# Mutating a minibinder against a Clostridium TerB family protein

The target was a TerB family tellurite resistance protein from Clostridium, possibly a single domain of it.

Target sequence: MNIREILKTEDSKLNFLRGLIRLSKIDGNVSDEEKLFFSQTAVQLEMKEESISLLENCWLSDEKIEVEFKTKRESLFFIQQAVQLCAMDGVYHDNEIKEIKLLGNELGLLESSIEKIEIWVEDGLKWQALGEHLLDIEA

Starting binder sequence: MKPTELYDLVAEKIKETDDKTEVVKFLKELLKKESGKNAKYIKEMIALAEKNYSLFSFIIRMVNN

The predicted pose of the binder on its target:
């Protein structure tokens, strides 16, 4: 699934990054993996520097970061990417789980849709771990 | 080096000289000393800096506040 095929407008790209910033600020300690993903995403989306500068206040402000998308598919894509990032960063913490569910509800997503995405991502990680384990054992 | 120290080191280098050539050179020298996740992250940073240095530099400064 190509991120540029889903996030087609500058506004959609900005909201995706706003969501990432919001999740990064939950624990107050932004990991290098989160910083790298943010950087890669902005570059991959070919975002303009002036657009990125609009996000500077999101990093500095204590105010709630609002996130919205024009389509349900964009909202679902954001939630999937958020779950993936948080799970890959280590143990999927209760605070991050809570915030992702809150974000999903604010985006108008069904709880069941969010849960299906969580299961899908978890199954994908298990699949990958099994494959890595097999390579270790058979090598 | 700890993963959380990588972004601080790069941000500091950019403060010293905000120049694509110098920052990429710094990253390449740092890569020689690193392995595992740090090496992976440094390789990805080099790729980002090569693709769009101005944006890479701006983001590094922004996320490290």
């Amino acid at each position: 699934m190509n991120i540029r095929e889903i996030l087609k407008t500058e506004d959609s790209k900005l909201n995706f990054l706003r969501g990432l910033i919001r999740l990064s600020k939950i624990d107050g300690n932004v990991s290098d993996e989160e910083k790298l993903f943010f950087s890669q995403t902005a570059v991959q989306l070919e975002m303009k520097e002036e657009s990125i500068s609009l996000l500077e206040n999101c990093w500095l402000s204590d105010e709630k970061i609002e996130v919205e998308f024009k389509t349900k598919r964009e909202s679902l894509f954001f939630i999937q990417q958020a779950v993936q990032l948080c799970a890959m960063d280590g143990v999927y913490h209760d605070n991050e789980i809570k915030e992702i569910k809150l974000l999903g509800n604010e985006l108008g997503l069904l709880e069941s849709s969010i849960e299906k995405i969580e299961i899908w991502v978890e199954d994908g990680l298990k699949w990958q771990a099994l494959g890595e384990h097999l390579l270790d054992i058979e090598a | 080096m700890k993963p959380t120290e990588l972004y601080d080191l790069v941000a500091e280098k950019i403060k010293e000289t905000d120049d694509k050539t110098e920052v990429v050179k710094f990253l390449k020298e740092l890569l020689k000393k690193e392995s595992g996740k740090n090496a992976k992250y440094i390789k990805e940073m080099i790729a980002l800096a090569e693709k769009n240095y101005s944006l890479f530099s701006f983001i590094i400064r922004m996320v490290n506040n």

All structures and outcomes here were computed, and no claim about binding was tested by experiment.

## The binder's C-terminal end

The first mutant was F58N+N65R. In the starting design, the initial parent, Phe58 of helix 4 rested on the target's Ile52 and Ser53, while the terminal Asn65 grazed target Leu60. The pair was predicted to be harmless but no improvement, and the parent was kept. Asn58 hydrogen-bonded to target Glu49, and Arg65 lay against target Trp59. These gains may have offset the lost aromatic packing.

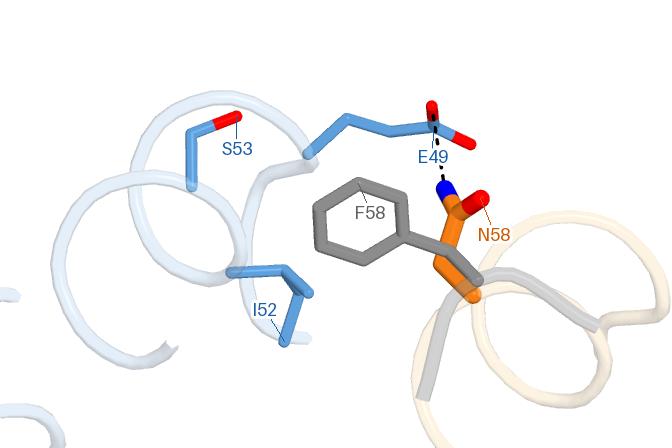
F58N beside target Glu49, Ile52 and Ser53, with the old side chain in gray, the new one in orange and target residues in blue. Dashes in these pictures mark polar contacts in a single prediction; the description keeps to bonds found in a majority of the models.

F58R replaced the same ring over target Ile52 and Ser53, this time alone. The mutant was predicted to bind far better and became the parent. Arg58 still packed on Ile52, but also hydrogen-bonded to Ser53 and formed a salt bridge with target Glu56. The pose shifted, bringing the binder's Pro3 and Thr4 onto target Leu36. Arginine probably suited this site because its aliphatic stem could cover a hydrophobic residue while its charged tip reached an acidic one.

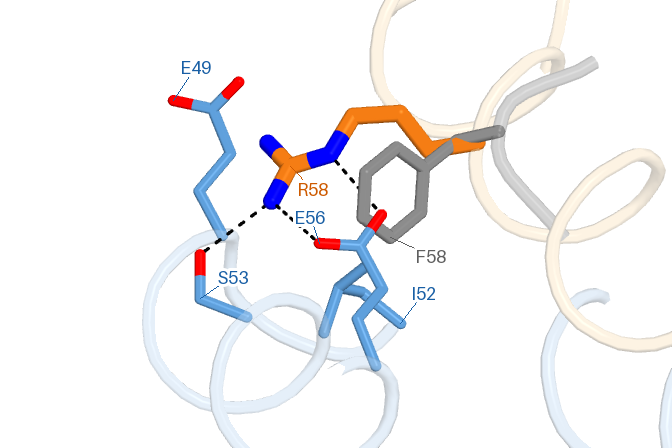
F58R with target Glu49, Ile52, Ser53 and Glu56.

## Helix 1 and the faces of helices 3 and 4

T4S removed a methyl group from Thr4 of binder helix 1, which lay against the target's Asp32, Glu33 and Leu36. The mutation was computed to be strongly unfavorable. Ser4 made only a backbone hydrogen bond to Asp32, and the neighboring Pro3 left Leu36, suggesting that the methyl had helped to seat this end of the helix.

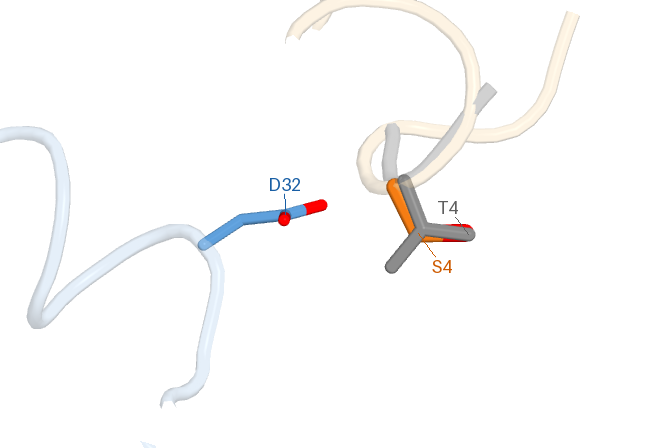
T4S near target Asp32, with the old binder laid onto the new pose.

M45R+I59L altered Met45 of helix 3, which only brushed target Val43, and Ile59 of helix 4, which nestled among the target's Ser39, Ala42, Val43 and Ile52. This mutant underperformed badly in silico, and no reliable complex could be modelled. Either the new charge or the differently branched leucine could have been responsible.

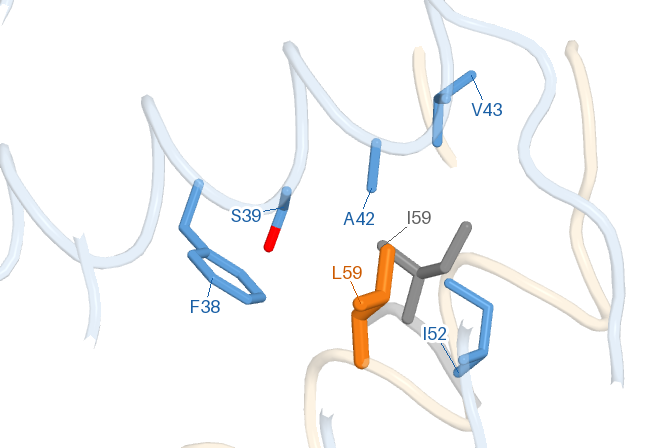
I59L with target Phe38, Ser39, Ala42, Val43 and Ile52.

S54N+V63I enlarged two residues of helix 4. Ser54 had no stable partner on the target, whereas Val63 sat against the target's Lys35, Phe38 and Trp59. The combination was predicted to be very harmful. Asn54 skimmed target Glu49 and Ile63 kept the valine's partners, but the binder's Met62 lost target Ile52. Crowding at position 63 was one possible cause, although neither mutation was examined alone.

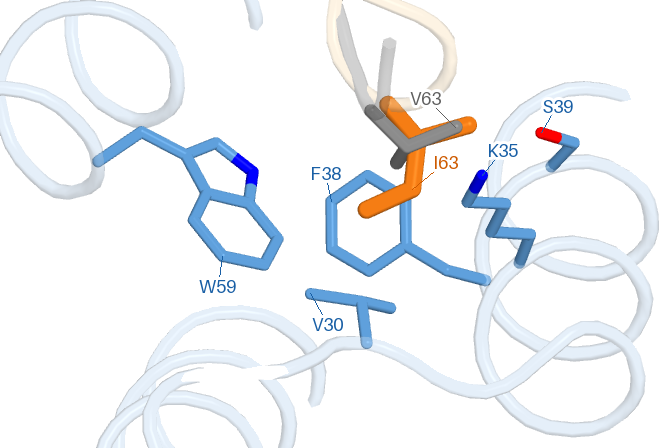
V63I with target Val30, Lys35, Phe38, Ser39 and Trp59.

I59F put an aromatic ring in place of the isoleucine that touched target Ser39, Ala42, Val43 and Ile52. Predicted binding was far worse, and the binder found no dependable placement. The space between these residues was probably too tight to accept phenylalanine in the parent's arrangement.

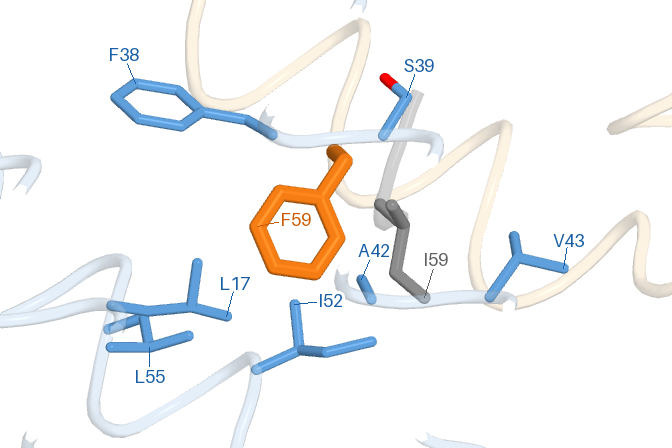
I59F with target Leu17, Phe38, Ser39, Ala42, Val43, Ile52 and Leu55.

N64S shortened Asn64, at the end of helix 4, which had only a glancing contact with target Lys35. The mutant fell far short of the parent in silico. Ser64 had no consistent target contact, the binder's Val63 came away from target Trp59, and its Thr4 left target Leu36. The asparagine may have steadied the helix end, though its own faint contact hardly explained so large an effect.

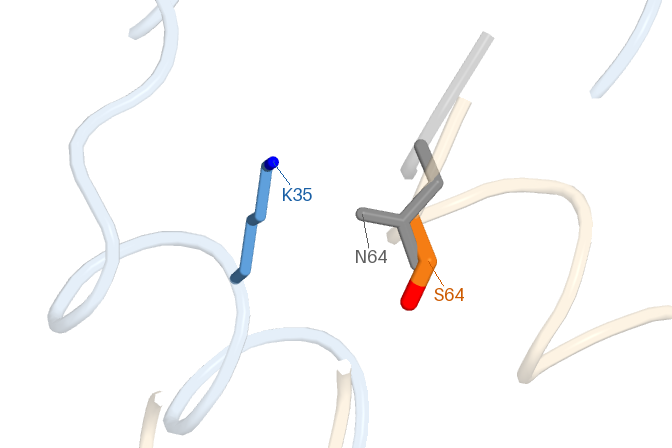
N64S beside target Lys35.

M45A truncated the helix 3 methionine at the fringe of target Val43. It was computed to be highly unfavorable. Ala45 made no lasting target contact, and the pose shifted so that the binder's Pro3 and Thr4 left target Leu36 and met Asp32. Since Met45 had touched the target so little, its role may have been to brace the binder's own helices, which would also fit the earlier result with M45R+I59L.

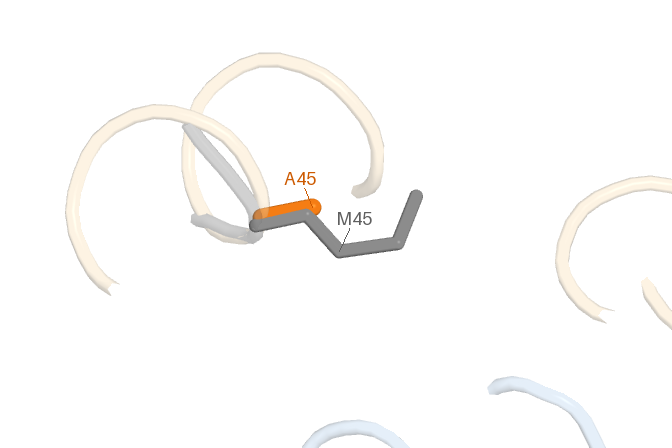
M45A, with the old binder laid onto the new pose and no target residue close enough to be drawn.

## Around target residues 43 to 52

L55D placed a carboxylate in helix 4 where Leu55 had packed against the target's Glu49 and Ile52. The mutant was predicted to bind much worse. Asp55 still touched Ile52 but lay close to the like charge of Glu49, and the binder's Met62 lost its own contact with Ile52. Repulsion and a poorer hydrophobic surface were the likely causes.

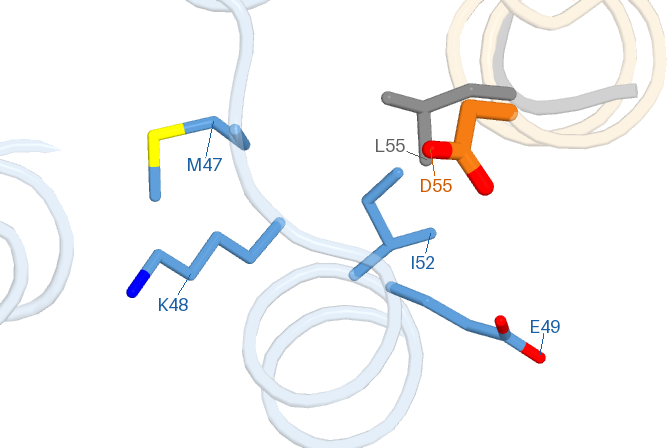
L55D with target Met47, Lys48, Glu49 and Ile52.

K51Y replaced Lys51 of helix 3, which formed a salt bridge with target Glu46. The mutation was predicted to be severely harmful. Tyr51 hydrogen-bonded to the target's Arg4 and Glu46 and leaned on Val43, while the binder's Pro3 and Thr4 lost target Leu36. The new neutral contacts apparently did not make up for the charge pair and the disturbance of helix 1.

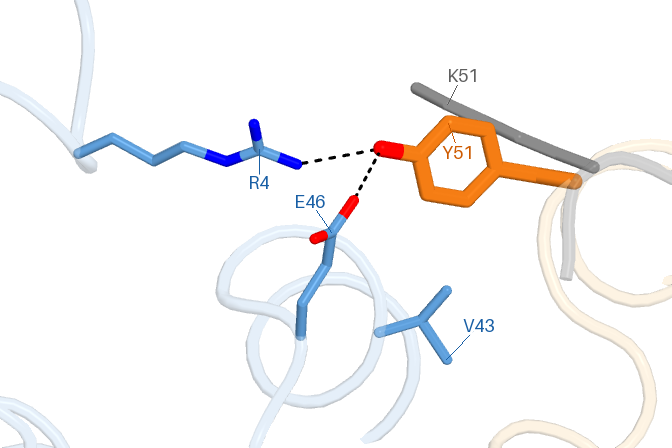
K51Y with target Arg4, Val43 and Glu46, the old binder laid onto the new pose.

E44T+R58H changed Glu44 of helix 3, in light contact with target Val43 and Gln44, together with Arg58, which engaged target Ile52, Ser53 and Glu56. The mutant underperformed the parent in silico. Thr44 packed on target Leu36 and Gln40. His58 stayed on Ile52 and hydrogen-bonded to Glu49 and Glu56, but made no salt bridge. A shorter, mostly neutral residue may have served this acidic patch less well, although E44T could also have contributed.

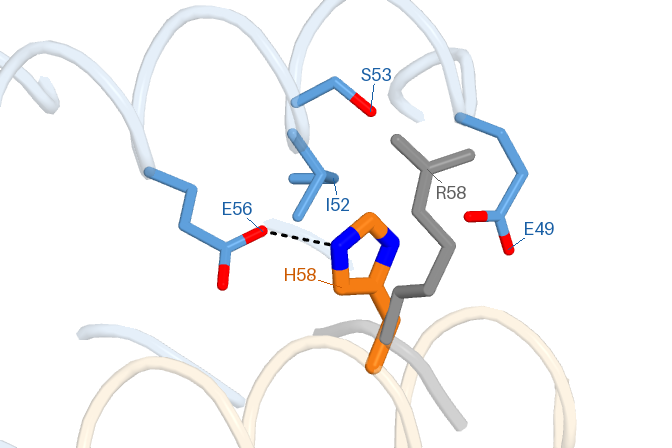
R58H with target Glu49, Ile52, Ser53 and Glu56.

L55V made the binder's leucine over target Glu49 and Ile52 smaller and beta-branched. This mutation was computed to be favorable, and the mutant became the parent, carrying F58R as well. Val55 kept both partners, while the binder's Ser54 gained a hydrogen bond to Glu49 and its Leu48 reached target Glu46. A compact nonpolar side chain plausibly let the neighbors settle closer, without the repulsion that aspartate had brought.

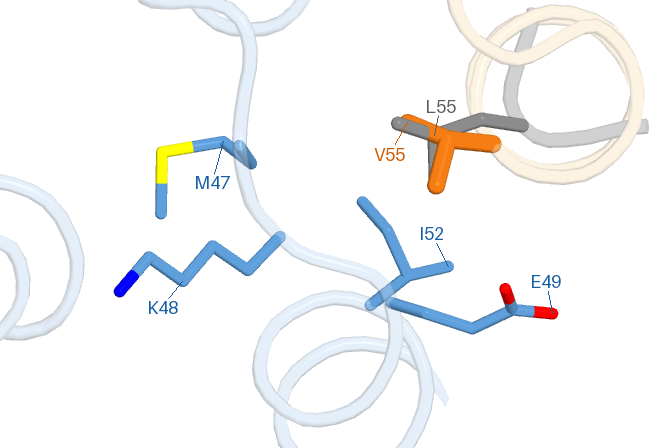
L55V with target Met47, Lys48, Glu49 and Ile52.

E44R+S54L reversed the charge of Glu44, still at the margin of target Val43 and Gln44, and replaced Ser54, now hydrogen-bonded to target Glu49. The pair was predicted to weaken binding. Arg44 packed on target Leu36 and hydrogen-bonded to Gln40, whereas Leu54 merely lay against Glu49. The pose shifted, and the binder's Pro3 and Thr4 lost Leu36. Either displacement by the arginine or loss of the serine's hydrogen bond could have accounted for the result.

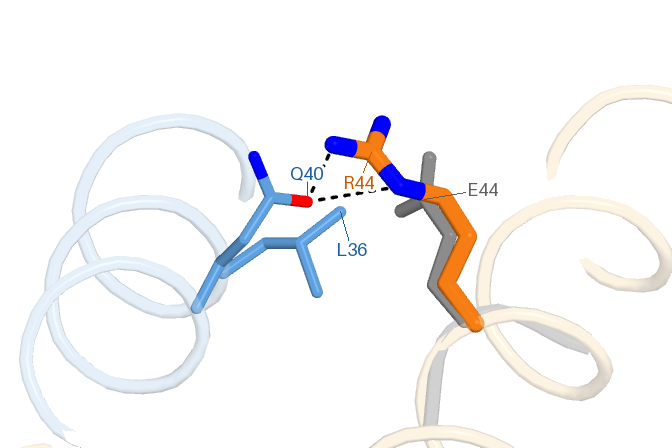
E44R with target Leu36 and Gln40, the old binder laid onto the new pose.

## Along the target helix spanning Leu36 to Val43

V55T+I59F changed both Val55, on target Glu49 and Ile52, and Ile59, on target Ser39, Ala42, Val43 and Ile52. The mutant was predicted to bind far worse than the parent. Unlike I59F alone, it yielded a modelled complex, but in a shifted pose. Phe59 reached the target's Phe38 and Leu55, Thr55 moved onto Ala42 and Val43, and the binder's Pro3 and Thr4 left target Leu36. The ring seemed to fit only by displacing the binder, and the threonine's share of the loss remained unknown.

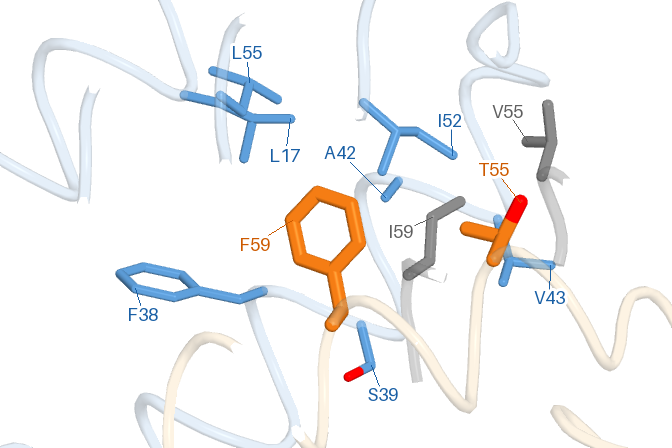
V55T+I59F with target Leu17, Phe38, Ser39, Ala42, Val43, Ile52 and Leu55.

I59V took a single carbon from the same isoleucine amid target Ser39, Ala42, Val43 and Ile52. In silico, the mutant underperformed. The pose moved, and Val59 touched only target Phe38 and Ser39. Valine probably underfilled a site that phenylalanine overfilled, pointing to a close match with isoleucine's size and shape.

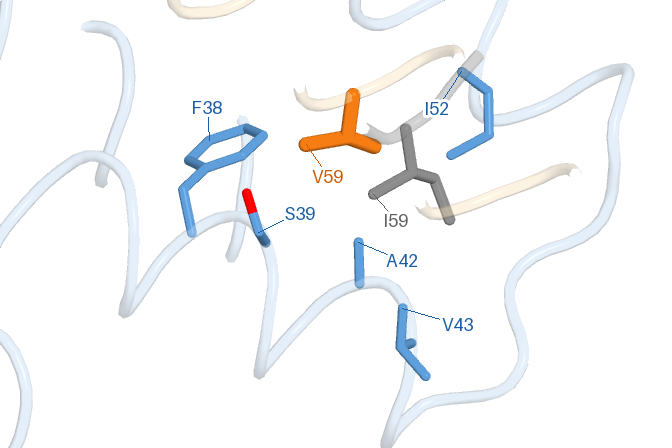
I59V with target Phe38, Ser39, Ala42, Val43 and Ile52.

L48A trimmed Leu48 of helix 3, which covered target Val43 and Glu46. The mutation was computed to be unfavorable. Ala48 retained only Val43, and the pose shifted, again taking the binder's Pro3 and Thr4 off target Leu36. The leucine's bulk had probably helped to set the angle at which the binder lay.

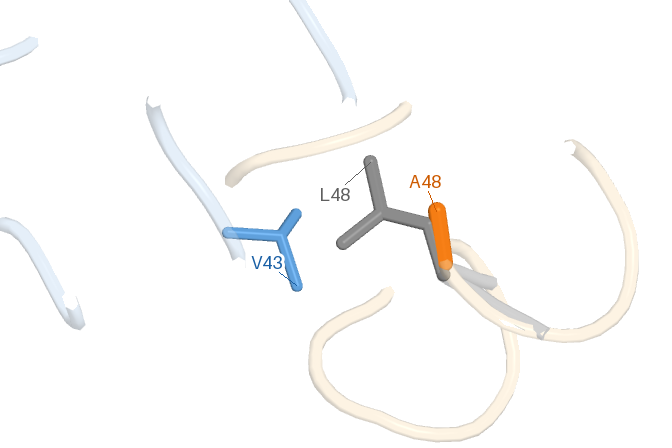
L48A beside target Val43, with the old binder laid onto the new pose.

P3Q+Y41W replaced Pro3 of helix 1, which rested on target Leu36, and Tyr41 of helix 3, which packed against target Gln40 and hydrogen-bonded to it. The mutant outperformed the parent in silico and took its place. Gln3 stayed on Leu36 and supplied a hydrogen bond to Gln40, while Trp41 spanned Gln40 and Val43. The binder's Asn64 also gained a hydrogen bond to target Lys35. The two mutations may have been complementary, one taking over the polar contact as the other widened the nonpolar cover, but their contributions were not separated.

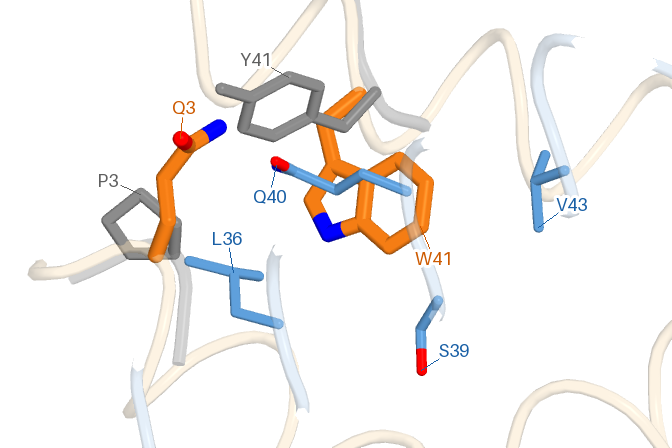
P3Q+Y41W with target Leu36, Ser39, Gln40 and Val43.

M62A cut back Met62 of helix 4, which reached among the target's Phe38, Ile52, Leu55, Glu56 and Trp59. The mutation was predicted to be very harmful, leaving no credible bound pose, and was not kept. Alanine presumably left empty a largely hydrophobic pocket that the long, flexible methionine had filled.

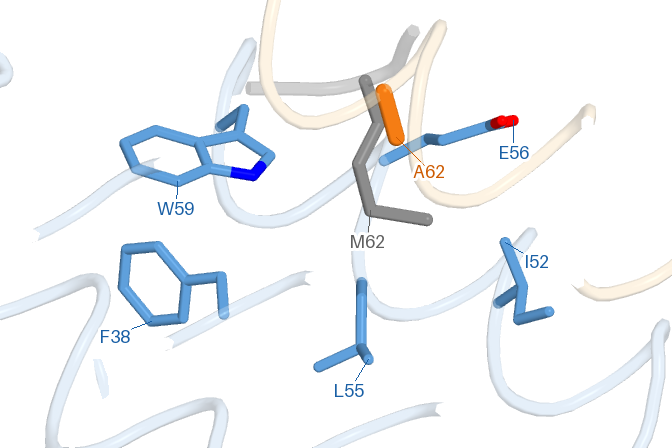
M62A with target Phe38, Ile52, Leu55, Glu56 and Trp59.

## What the target wants from a binder

The best design carried P3Q+Y41W+L55V+F58R. It was predicted to bind far better than the starting design, and its interface was modelled with confidence.

Final binder sequence: MKQTELYDLVAEKIKETDDKTEVVKFLKELLKKESGKNAKWIKEMIALAEKNYSVFSRIIRMVNN

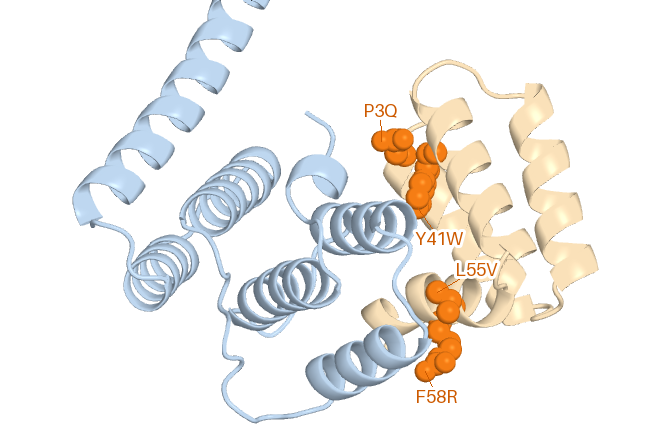
The whole final complex, with the target in pale blue, the binder in pale orange and the side chains that differ from the start as orange spheres.

The predictions favored a closely fitted nonpolar core on binder helix 4. Met62 filled the pocket lined by target Phe38, Ile52, Leu55 and Trp59, with Val63 alongside. Ile59 fitted between target Ser39, Ala42, Val43 and Ile52, and a compact Val55 lay on Ile52. Around this core, they favored long, positively charged side chains facing the target's glutamates. In the final model, Arg58 paired with Glu49 and Glu56, and Lys51 with Glu46.

On the other flank, the models favored cover for target Leu36 from Thr4 and Gln3, and for target Val43 from Leu48 and Trp41, with Gln3 also hydrogen-bonding to target Gln40. Gln3 and Trp41 were supported only as a pair. Met45 and Asn64 were worth retaining despite their sparse contacts.

The predictions argued against a negative charge beside target Glu49, a larger or smaller residue at binder position 59, tyrosine in place of Lys51, and shortening the side chains at binder positions 4, 45, 48, 62 or 64. They also cautioned against new local contacts that came at the cost of helix 1's hold on target Leu36, a loss shared by many of the mutants predicted to bind worse.